The target was a helix-turn-helix transcriptional regulator from Gemmiger, possibly a single domain of it. Its site was a largely hydrophobic patch formed by several helices and bordered by loops.

Target sequence: MTKELGQRIRAERTARKMTQEELAERADLHPTYIGQVERGEKSLTIASLEKIVEGLGISFSDLFENLQPPTKPASYAMKCYNIVNSYPEKTQKQFYDVLCAAEKLAK

Starting nanobody (VHH): QVQLVETGGGLVQPGGSLRLSCTASGFTFSDYFMTWYRQAPGKQRELVAVIGTSDGRSNYTDSVRGRFTISRDNTKNMVYLQMNSLKPEDTAVYYCNVVGNGSWGQGTQVTVSS

Predicted starting complex, target first:
């Protein structure tokens, strides 16, 4: 799993035409550590990652959002939950009573 | 295979608090960064918080810094998000994930409304 993050760091660095040594200098880390992280040979810490993203000139969030897959739509069950949950409990019970009635009709 | 189950969402008034939980399985939990994301209606999913493995440090998106706290319990394979001083703009479906995983759970809805 850290290998994927290391590969992303390498991609961001090379896109900016930085050497590992240049990134290490900007991040206040050793060049050997940068190389090891990019190859997945060392585990990242949050502290080191904060330094690396600052050195790259990107936000912490930018790095992680590039790793996420396409958004999956919520199921209808979750959509129903979200609607009901947005109301006070008295109204929630009213929705529940309607659902129970509909369930009998759909059988 | 990786399984992630989010719980603890609900309806809360502005200024209120909620604690979200995430149960994780299918990987060596203690070896990985864990994350919380959220997705508001009509918006893209955004990072909320990340927690590291060895240094005990966390990072947050600016809009929640100082209000939200991510934590983990490696003995239970659990990740938590303590959300304080909730605002209407925090309304979203919240998802946990492990870094590098391409699949998402169902999420848990948080609704902040008066």
């Amino acid at each position: 799993m850290t290998k994927e993050l290391g590969q992303r760091i390498r991609a961001e660095r090379t896109a900016r035409k930085m050497t590992q040594e240049e990134l290490a200098e900007r991040a206040d880390l050793h060049p050997t550590y940068i190389g090891q992280v990019e190859r997945g040979e060392k585990s990242l810490t949050i502290a080191s990652l904060e330094k690396i993203v600052e050195g790259l000139g990107i936000s912490f969030s930018d790095l992680f959002e590039n790793l996420q897959p396409p958004t999956k739509p919520a199921s209808y069950a979750m959509k129903c939950y979200n609607i009901v949950n947005s109301y006070p409990e008295k109204t929630q019970k009213q929705f529940y009573d309607v659902l129970c009635a509909a369930e009998k009709l759909a059988k | 295979q990786v399984q992630l189950v989010e719980t603890g969402g609900g309806l809360v008034q502005p200024g209120g608090s909620l604690r979200l939980s995430c149960t994780a399985s299918g990987f060596t939990f203690s070896d990985y960064f864990m994350t919380w994301y959220r997705q508001a209606p009509g918006k893209q999913r955004e990072l909320v918080a990340v927690i590291g493995t060895s240094d005990g440090r966390s990072n947050y998106t600016d809009s929640v810094r100082g209000r939200f706290t991510i934590s983990r319990d490696n003995t239970k394979n659990m990740v938590y998000l303590q959300m304080n001083s909730l605002k209407p703009e925090d309304t979203a479906v919240y998802y946990c994930n492990v870094v590098g995983n391409g699949s998402w759970g169902q999420g848990t809805q948080v609704t902040v409304s008066s």

All structures and outcomes here were computed, and none was measured in a laboratory. Numbering runs sequentially along each chain, without an antibody scheme.

In the starting model, binder Phe33, Thr35, Val50 and Val99 covered the patch around target Ile46, Phe60 and Phe64. Each design was compared with the reference, the best design so far, beginning with this nanobody.

## Design 1: all three CDRs

Together, Phe29→Asp, Asn59→Tyr and Val99→Ile were predicted to strengthen binding. In CDR3, the larger Ile99 kept target Phe64 and also reached Leu67. In CDR2, Tyr59 gave up a hydrogen bond to target Glu50 but stayed against Phe60, while CDR1's Asp29 grazed target Met1. Better hydrophobic coverage may have helped, though no swap was isolated. All three were carried forward.

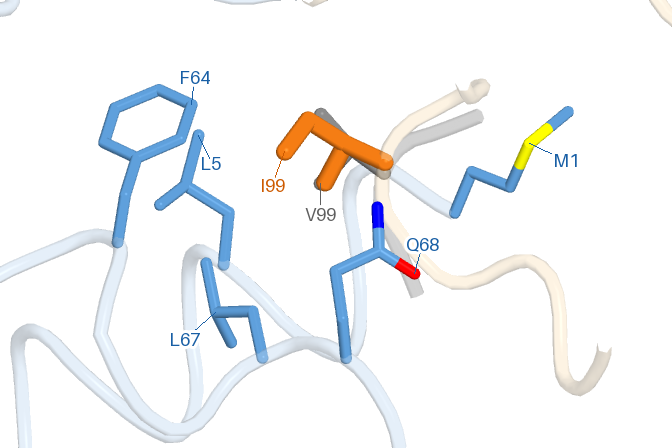
Val99→Ile is shown with the old side chain gray, the new one orange, and target residues including Phe64 and Leu67 blue. Dashes in these pictures mark polar contacts in a single prediction; a bond that most other predictions lack is treated as absent in the text.

## Design 2: positions 57 and 99

Arg57→Ile and Ile99→His were predicted to be deleterious and were dropped. CDR2's Arg57 had formed a salt bridge with target Glu50, which isoleucine cannot make, and histidine is more polar than the Ile99 it replaced. The variant could not be placed reliably, so these explanations remained tentative.

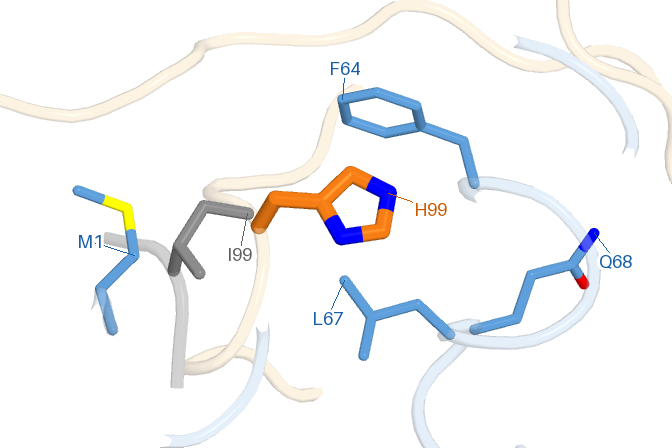
Ile99→His is shown near target Phe64, Leu67 and Gln68.

## Design 3: positions 29, 58 and 99

Asp29→Gly, Ser58→Thr and Ile99→Phe were predicted to weaken binding, so the reference stood. Of the replaced residues, only Ile99 had packed substantially, against target Phe64 and Leu67. A ring may have fitted poorly there, but no dependable structure emerged to show it.

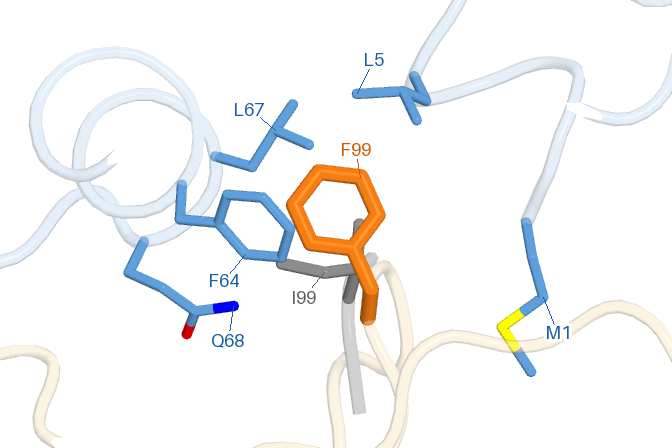
Ile99→Phe appears with target Leu5, Phe64 and Leu67.

## Design 4: CDR1 and CDR3

Phe33→Tyr, Asn97→Ala and Gly102→Phe were predicted to destabilize the complex and were set aside. Binder Phe33 had nestled among target Leu5, Leu44, Thr45, Ile46 and Leu49, where burying a hydroxyl could be costly. Alanine also could not keep Asn97's hydrogen bond to target Gln68. The new arrangement was uncertain.

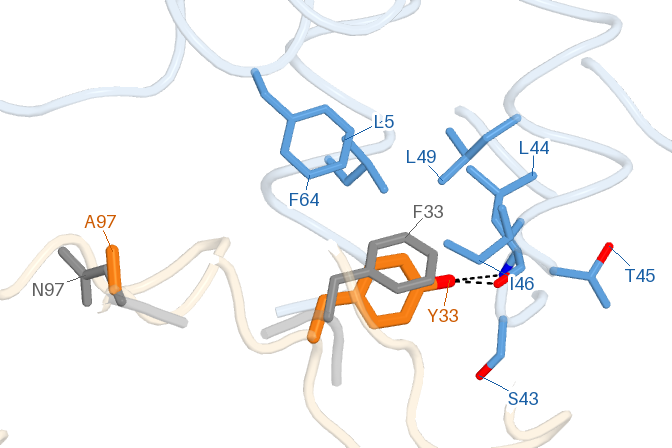
Phe33→Tyr and Asn97→Ala are drawn with target Leu44, Ile46, Leu49 and Phe64.

## Design 5: positions 32 and 102

Tyr32→Ile in CDR1 and Gly102→Asn in CDR3 were predicted to be neutral. Ile32 made fuller contact with target Met1, and Asn102 brushed target Pro69 as glycine had. Packing lost elsewhere, against target Met1 and Thr71, may have offset any gain. The reference was unchanged.

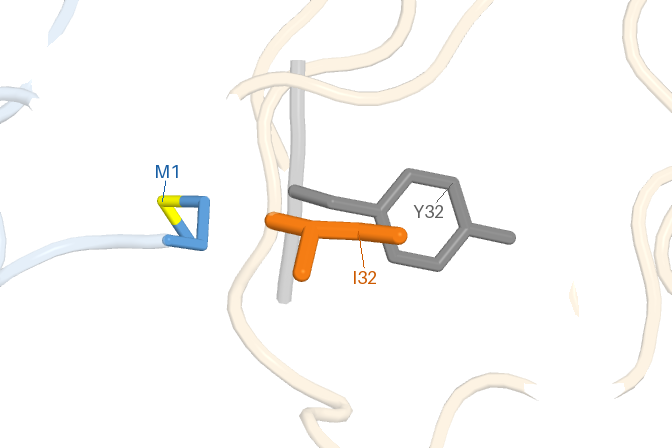
Tyr32→Ile is shown beside target Met1.

## Design 6: positions 32, 51 and 102

Combining Tyr32→Ile and Gly102→Asn with Ile51→Phe was predicted to be beneficial. Comparison with design 5 pointed to Phe51 in CDR2, although neither residue at that position steadily touched the target. The effect was probably indirect: binder Tyr37 gained a hydrogen bond to target Gln68, and binder Ser54 one to the backbone of target Leu44. This became the reference.

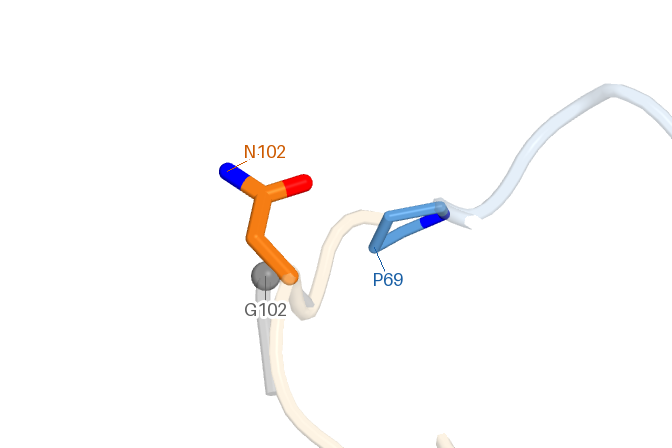
Gly102→Asn is shown beside target Pro69.

## Design 7: CDR1 and CDR2

Asp29→Tyr, Asp55→Ser and Arg57→Trp were predicted to weaken binding greatly and were discarded. Binder Asp55 had hydrogen-bonded to the backbone of target Ile46 and Ala47 at the start of a helix, where exposed amides suit a carboxylate. Losing that group and Arg57's salt bridge was a plausible cause, although the variant's placement was unreliable.

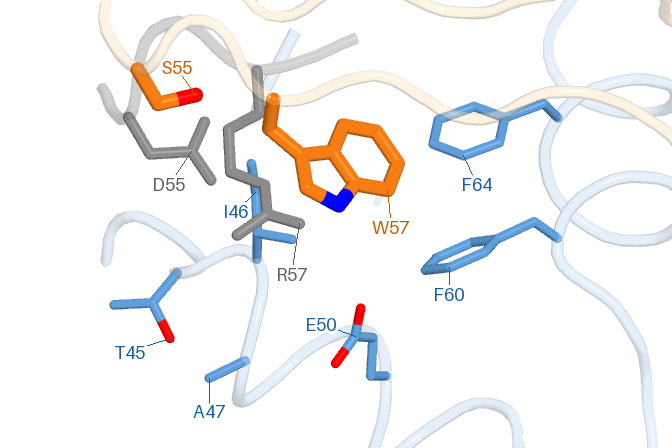
Arg57→Trp and Asp55→Ser appear with target Ile46, Ala47 and Glu50.

## Design 8: within CDR1

Phe33→Leu and Thr35→Pro were predicted to stabilize the complex substantially. Leu33 kept only target Leu49 among the ring's partners, and Pro35 skimmed target Phe64, where threonine had packed. Framework Trp104 gained target Pro70, but the contacts did not explain so large an effect. Both swaps entered the reference.

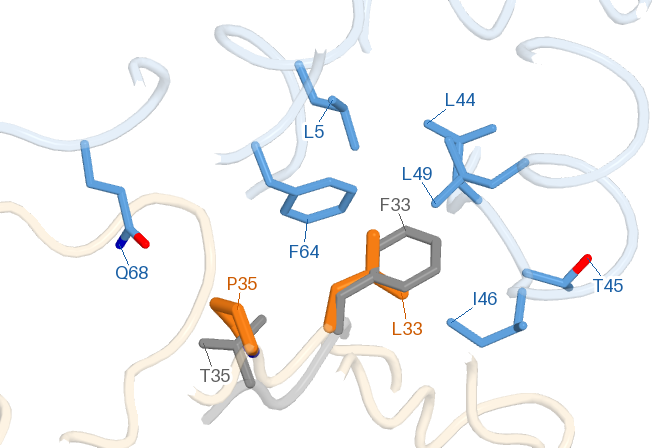
Phe33→Leu and Thr35→Pro are drawn with target Leu49, Phe64 and Gln68.

## Design 9: positions 58 and 99

Ser58→Phe with Ile99→Phe was predicted to be strongly deleterious. Position 58 still only grazed target Ile46. Phe99 reached target Met1, Glu4 and Leu5 but left Gln68, while framework hydrogen bonds to target Glu65 and Thr71 disappeared. The ring may have gained local contacts by displacing the wider interface. Neither swap was kept.

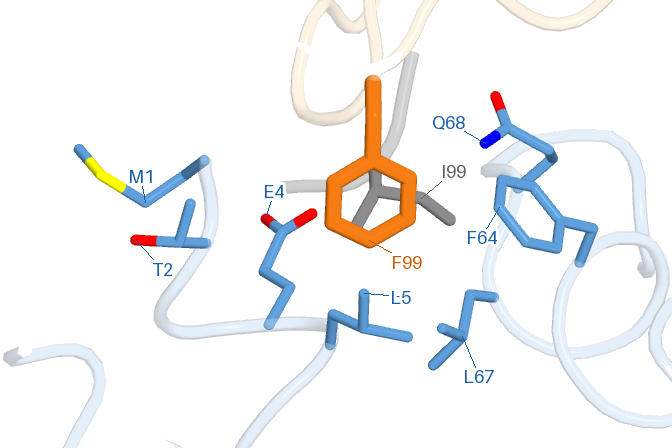
Ile99→Phe is shown among target Met1, Glu4, Leu5, Phe64 and Leu67.

## Design 10: positions 55 and 98

Asp55→Trp and Val98→Ser were predicted to destabilize the complex severely, leaving the reference in place. Tryptophan could not accept Asp55's hydrogen bonds from the target backbone, and serine may have unsettled CDR3, where Val98's backbone had bonded to target Gln68. No trustworthy structure was available to check either idea.

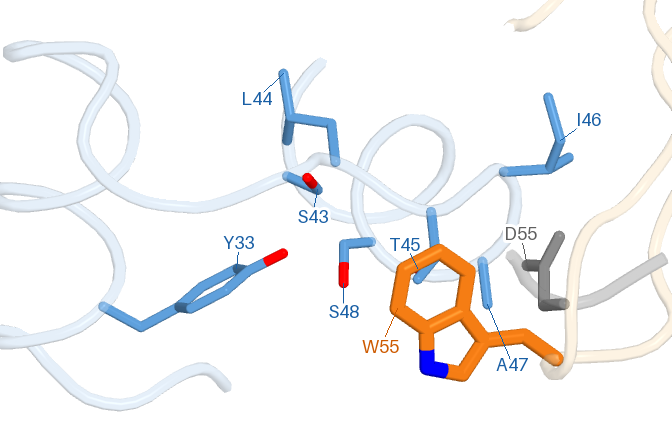
Asp55→Trp is overlaid on the earlier design's pose near target Thr45, Ile46 and Ala47.

## Design 11: positions 51, 98 and 101

Phe51→Ile, Val98→Asn and Asn101→Ser were predicted to weaken binding sharply and were rejected. Both CDR3 positions lost their backbone hydrogen bonds to target Gln68, and framework Tyr37 lost its bond to that residue too. This suggested a changed loop shape, though removing Phe51 may also have contributed.

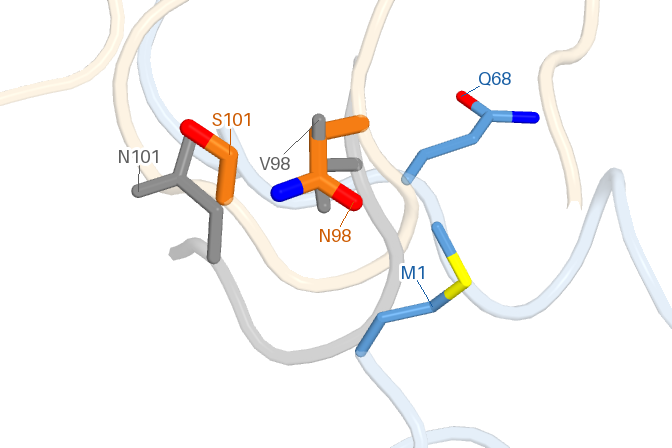
Val98→Asn and Asn101→Ser appear with target Met1 and Gln68.

## Design 12: within CDR2

Phe51→Ile, Asp55→Glu and Arg57→Lys were predicted to be highly deleterious, despite preserving charge. The longer Glu55 bonded to the backbone of target Ala47 but no longer Ile46. Lys57 left target Ala47 and formed a salt bridge with target Glu50, which Arg57 lacked in this reference. Geometry seemed to matter beyond charge, although Phe51 was again removed. The reference held.

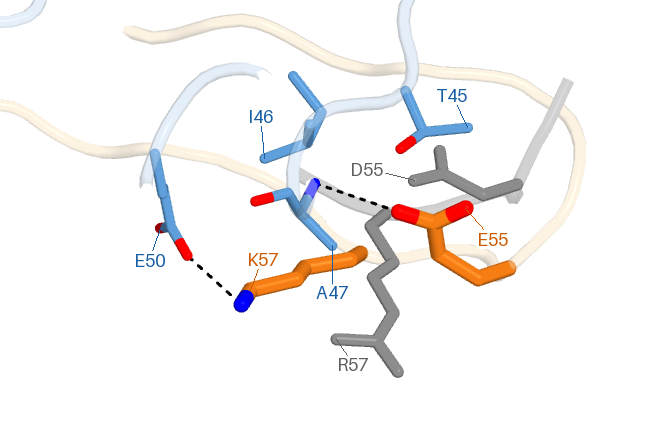
Asp55→Glu and Arg57→Lys are drawn with target Ile46, Ala47 and Glu50.

## Design 13: positions 31, 50 and 59

Asp31→Tyr, Val50→Ile and Tyr59→Asp were predicted to destabilize the complex markedly and were dropped. The first two positions kept their partners. Asp59 still touched target Phe60 but put a negative charge beside target Glu50, making repulsion a likely contributor. Framework contacts with target Gln68 and Thr71 were also lost.

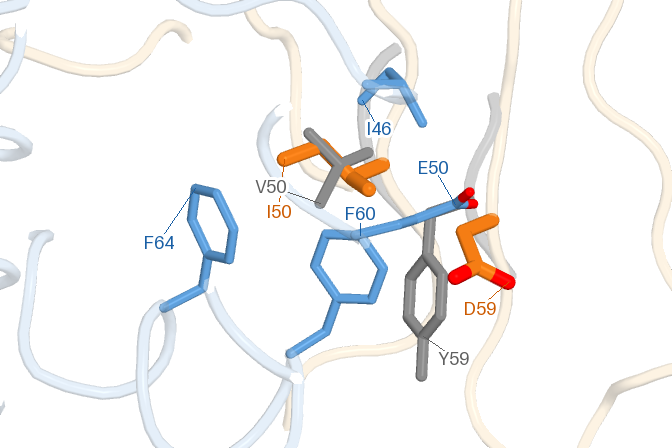
Val50→Ile and Tyr59→Asp appear with target Ile46, Glu50, Phe60 and Phe64.

## Design 14: positions 29 and 99

Asp29→Tyr and Ile99→Val were predicted to leave binding about the same. Position 29 lost its hydrogen bond to the backbone of target Met1, suggesting that bond was dispensable. Val99 kept target Leu67 and traded Phe64 and Gln68 for Thr2, while binder Pro35 settled against target Phe64, perhaps compensating. The reference stayed.

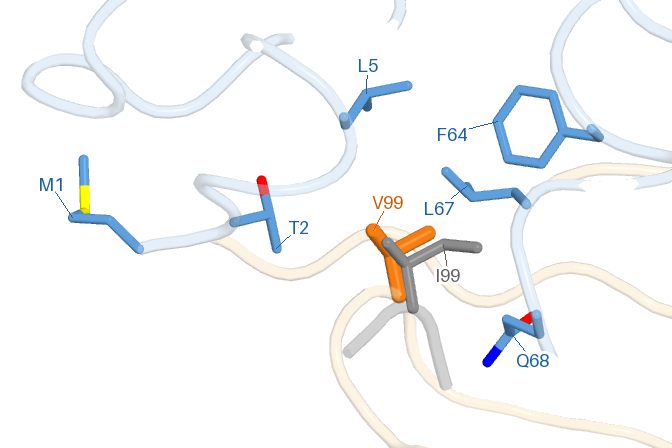
Ile99→Val is shown with target Thr2, Phe64, Leu67 and Gln68.

## Design 15: positions 29, 51 and 99

Asp29→Asn, Phe51→Arg and Ile99→Leu were predicted to weaken binding greatly and were not retained. Neither Asn29 nor Arg51 held a steady target contact, and Leu99 exchanged target Gln68 for Leu5. Framework Tyr37 lost its hydrogen bonds to target Phe64 and Gln68, hinting that the binder had shifted.

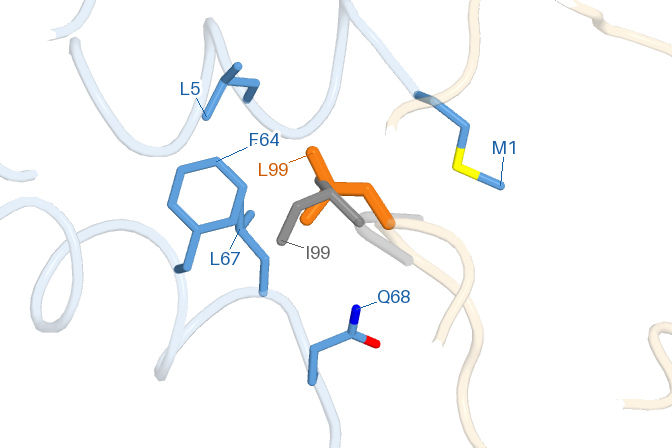
Ile99→Leu is drawn with target Leu5, Phe64, Leu67 and Gln68.

## Design 16: positions 52 and 97

The pair Gly52→Arg and Asn97→Thr was predicted to be severely deleterious and was discarded. CDR2's Gly52 had lain near target Ile46, perhaps leaving no room for arginine, and CDR3's Asn97 had rested against target Gln68. The new contacts could not be modelled confidently.

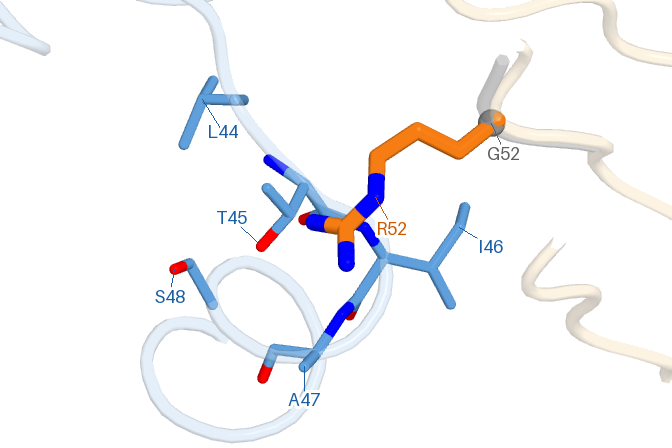
Gly52→Arg is overlaid on the earlier design's pose near target Leu44, Thr45 and Ile46.

## Design 17: positions 33, 59 and 99

Leu33→Ile, Tyr59→Glu and Ile99→Leu were predicted to destabilize the complex, so the reference remained. Ile33 moved from target Leu49 to Phe64, while Leu99 kept isoleucine's partners and added target Met1. Glu59 sat near target Glu50, echoing the possible repulsion in design 13.

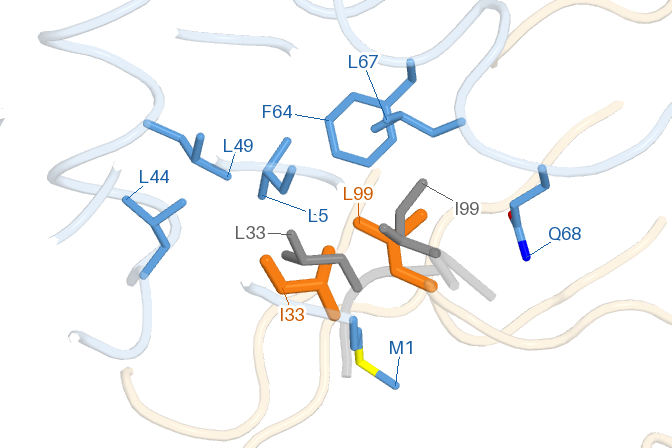
Ile99→Leu and Leu33→Ile appear with target Met1, Leu49, Phe64 and Leu67.

## Design 18: positions 29, 57 and 97

Asp29→Trp, Arg57→Val and Asn97→His were predicted to weaken binding substantially. Trp29 and His97 lost their predecessors' contacts with target Met1 and Gln68, respectively, and the shorter Val57 reached target Ile46 but not Ala47. Framework hydrogen bonds to target Gln68 and Thr71 also vanished, suggesting a broad loosening. None of the swaps was kept.

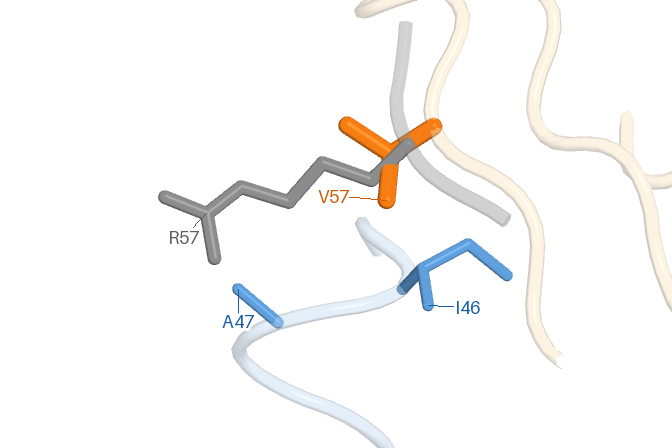
Arg57→Val is shown beside target Ile46 and Ala47.

## What the predictions favored

Design 8 was the overall best, predicted to bind far better than the start, with moderate confidence in its interface. It carried Phe29→Asp, Tyr32→Ile, Phe33→Leu, Thr35→Pro, Ile51→Phe, Asn59→Tyr, Val99→Ile and Gly102→Asn.

Final sequence: QVQLVETGGGLVQPGGSLRLSCTASGFTDSDILMPWYRQAPGKQRELVAVFGTSDGRSYYTDSVRGRFTISRDNTKNMVYLQMNSLKPEDTAVYYCNVIGNNSWGQGTQVTVSS

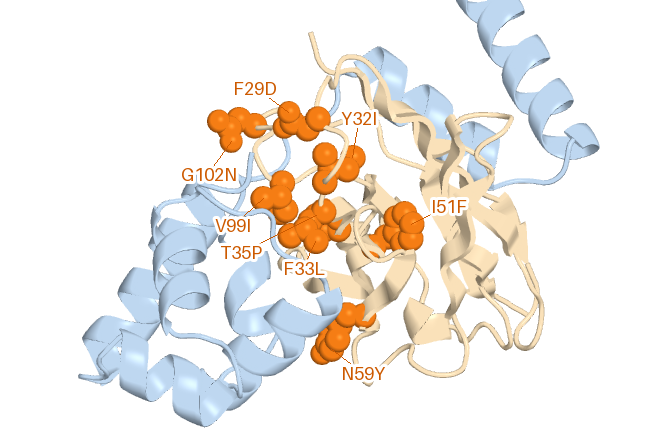
The final complex shows the target in pale blue, the binder in pale orange, and side chains that differ from the start as orange spheres.

Because swaps came in groups, most preferences were inferences. The predictions favored hydrophobic cover over target Ile46, Leu49, Phe60, Phe64 and Leu67, supplied by binder Leu33, Leu47, Val50, Tyr59 and a compact, beta-branched isoleucine or valine at 99. Binder Phe51, and Pro35 paired with Leu33, were favored despite little direct contact.

Polar anchors flanked that patch. The binder's short, acidic Asp55 met the backbone of target Ile46 and Ala47, with its long Arg57 packed alongside. Binder Tyr37 and the CDR3 backbone held target Gln68, while framework Gln39, Arg45 and Trp104 bonded along the target stretch from Glu65 to Thr71.

The predictions disfavored designs that replaced binder Phe51, Asp55, Arg57 or Asn97, put an acid at 59, added bulk at 52, placed a ring or leucine at 99, or disturbed CDR3's hold on target Gln68.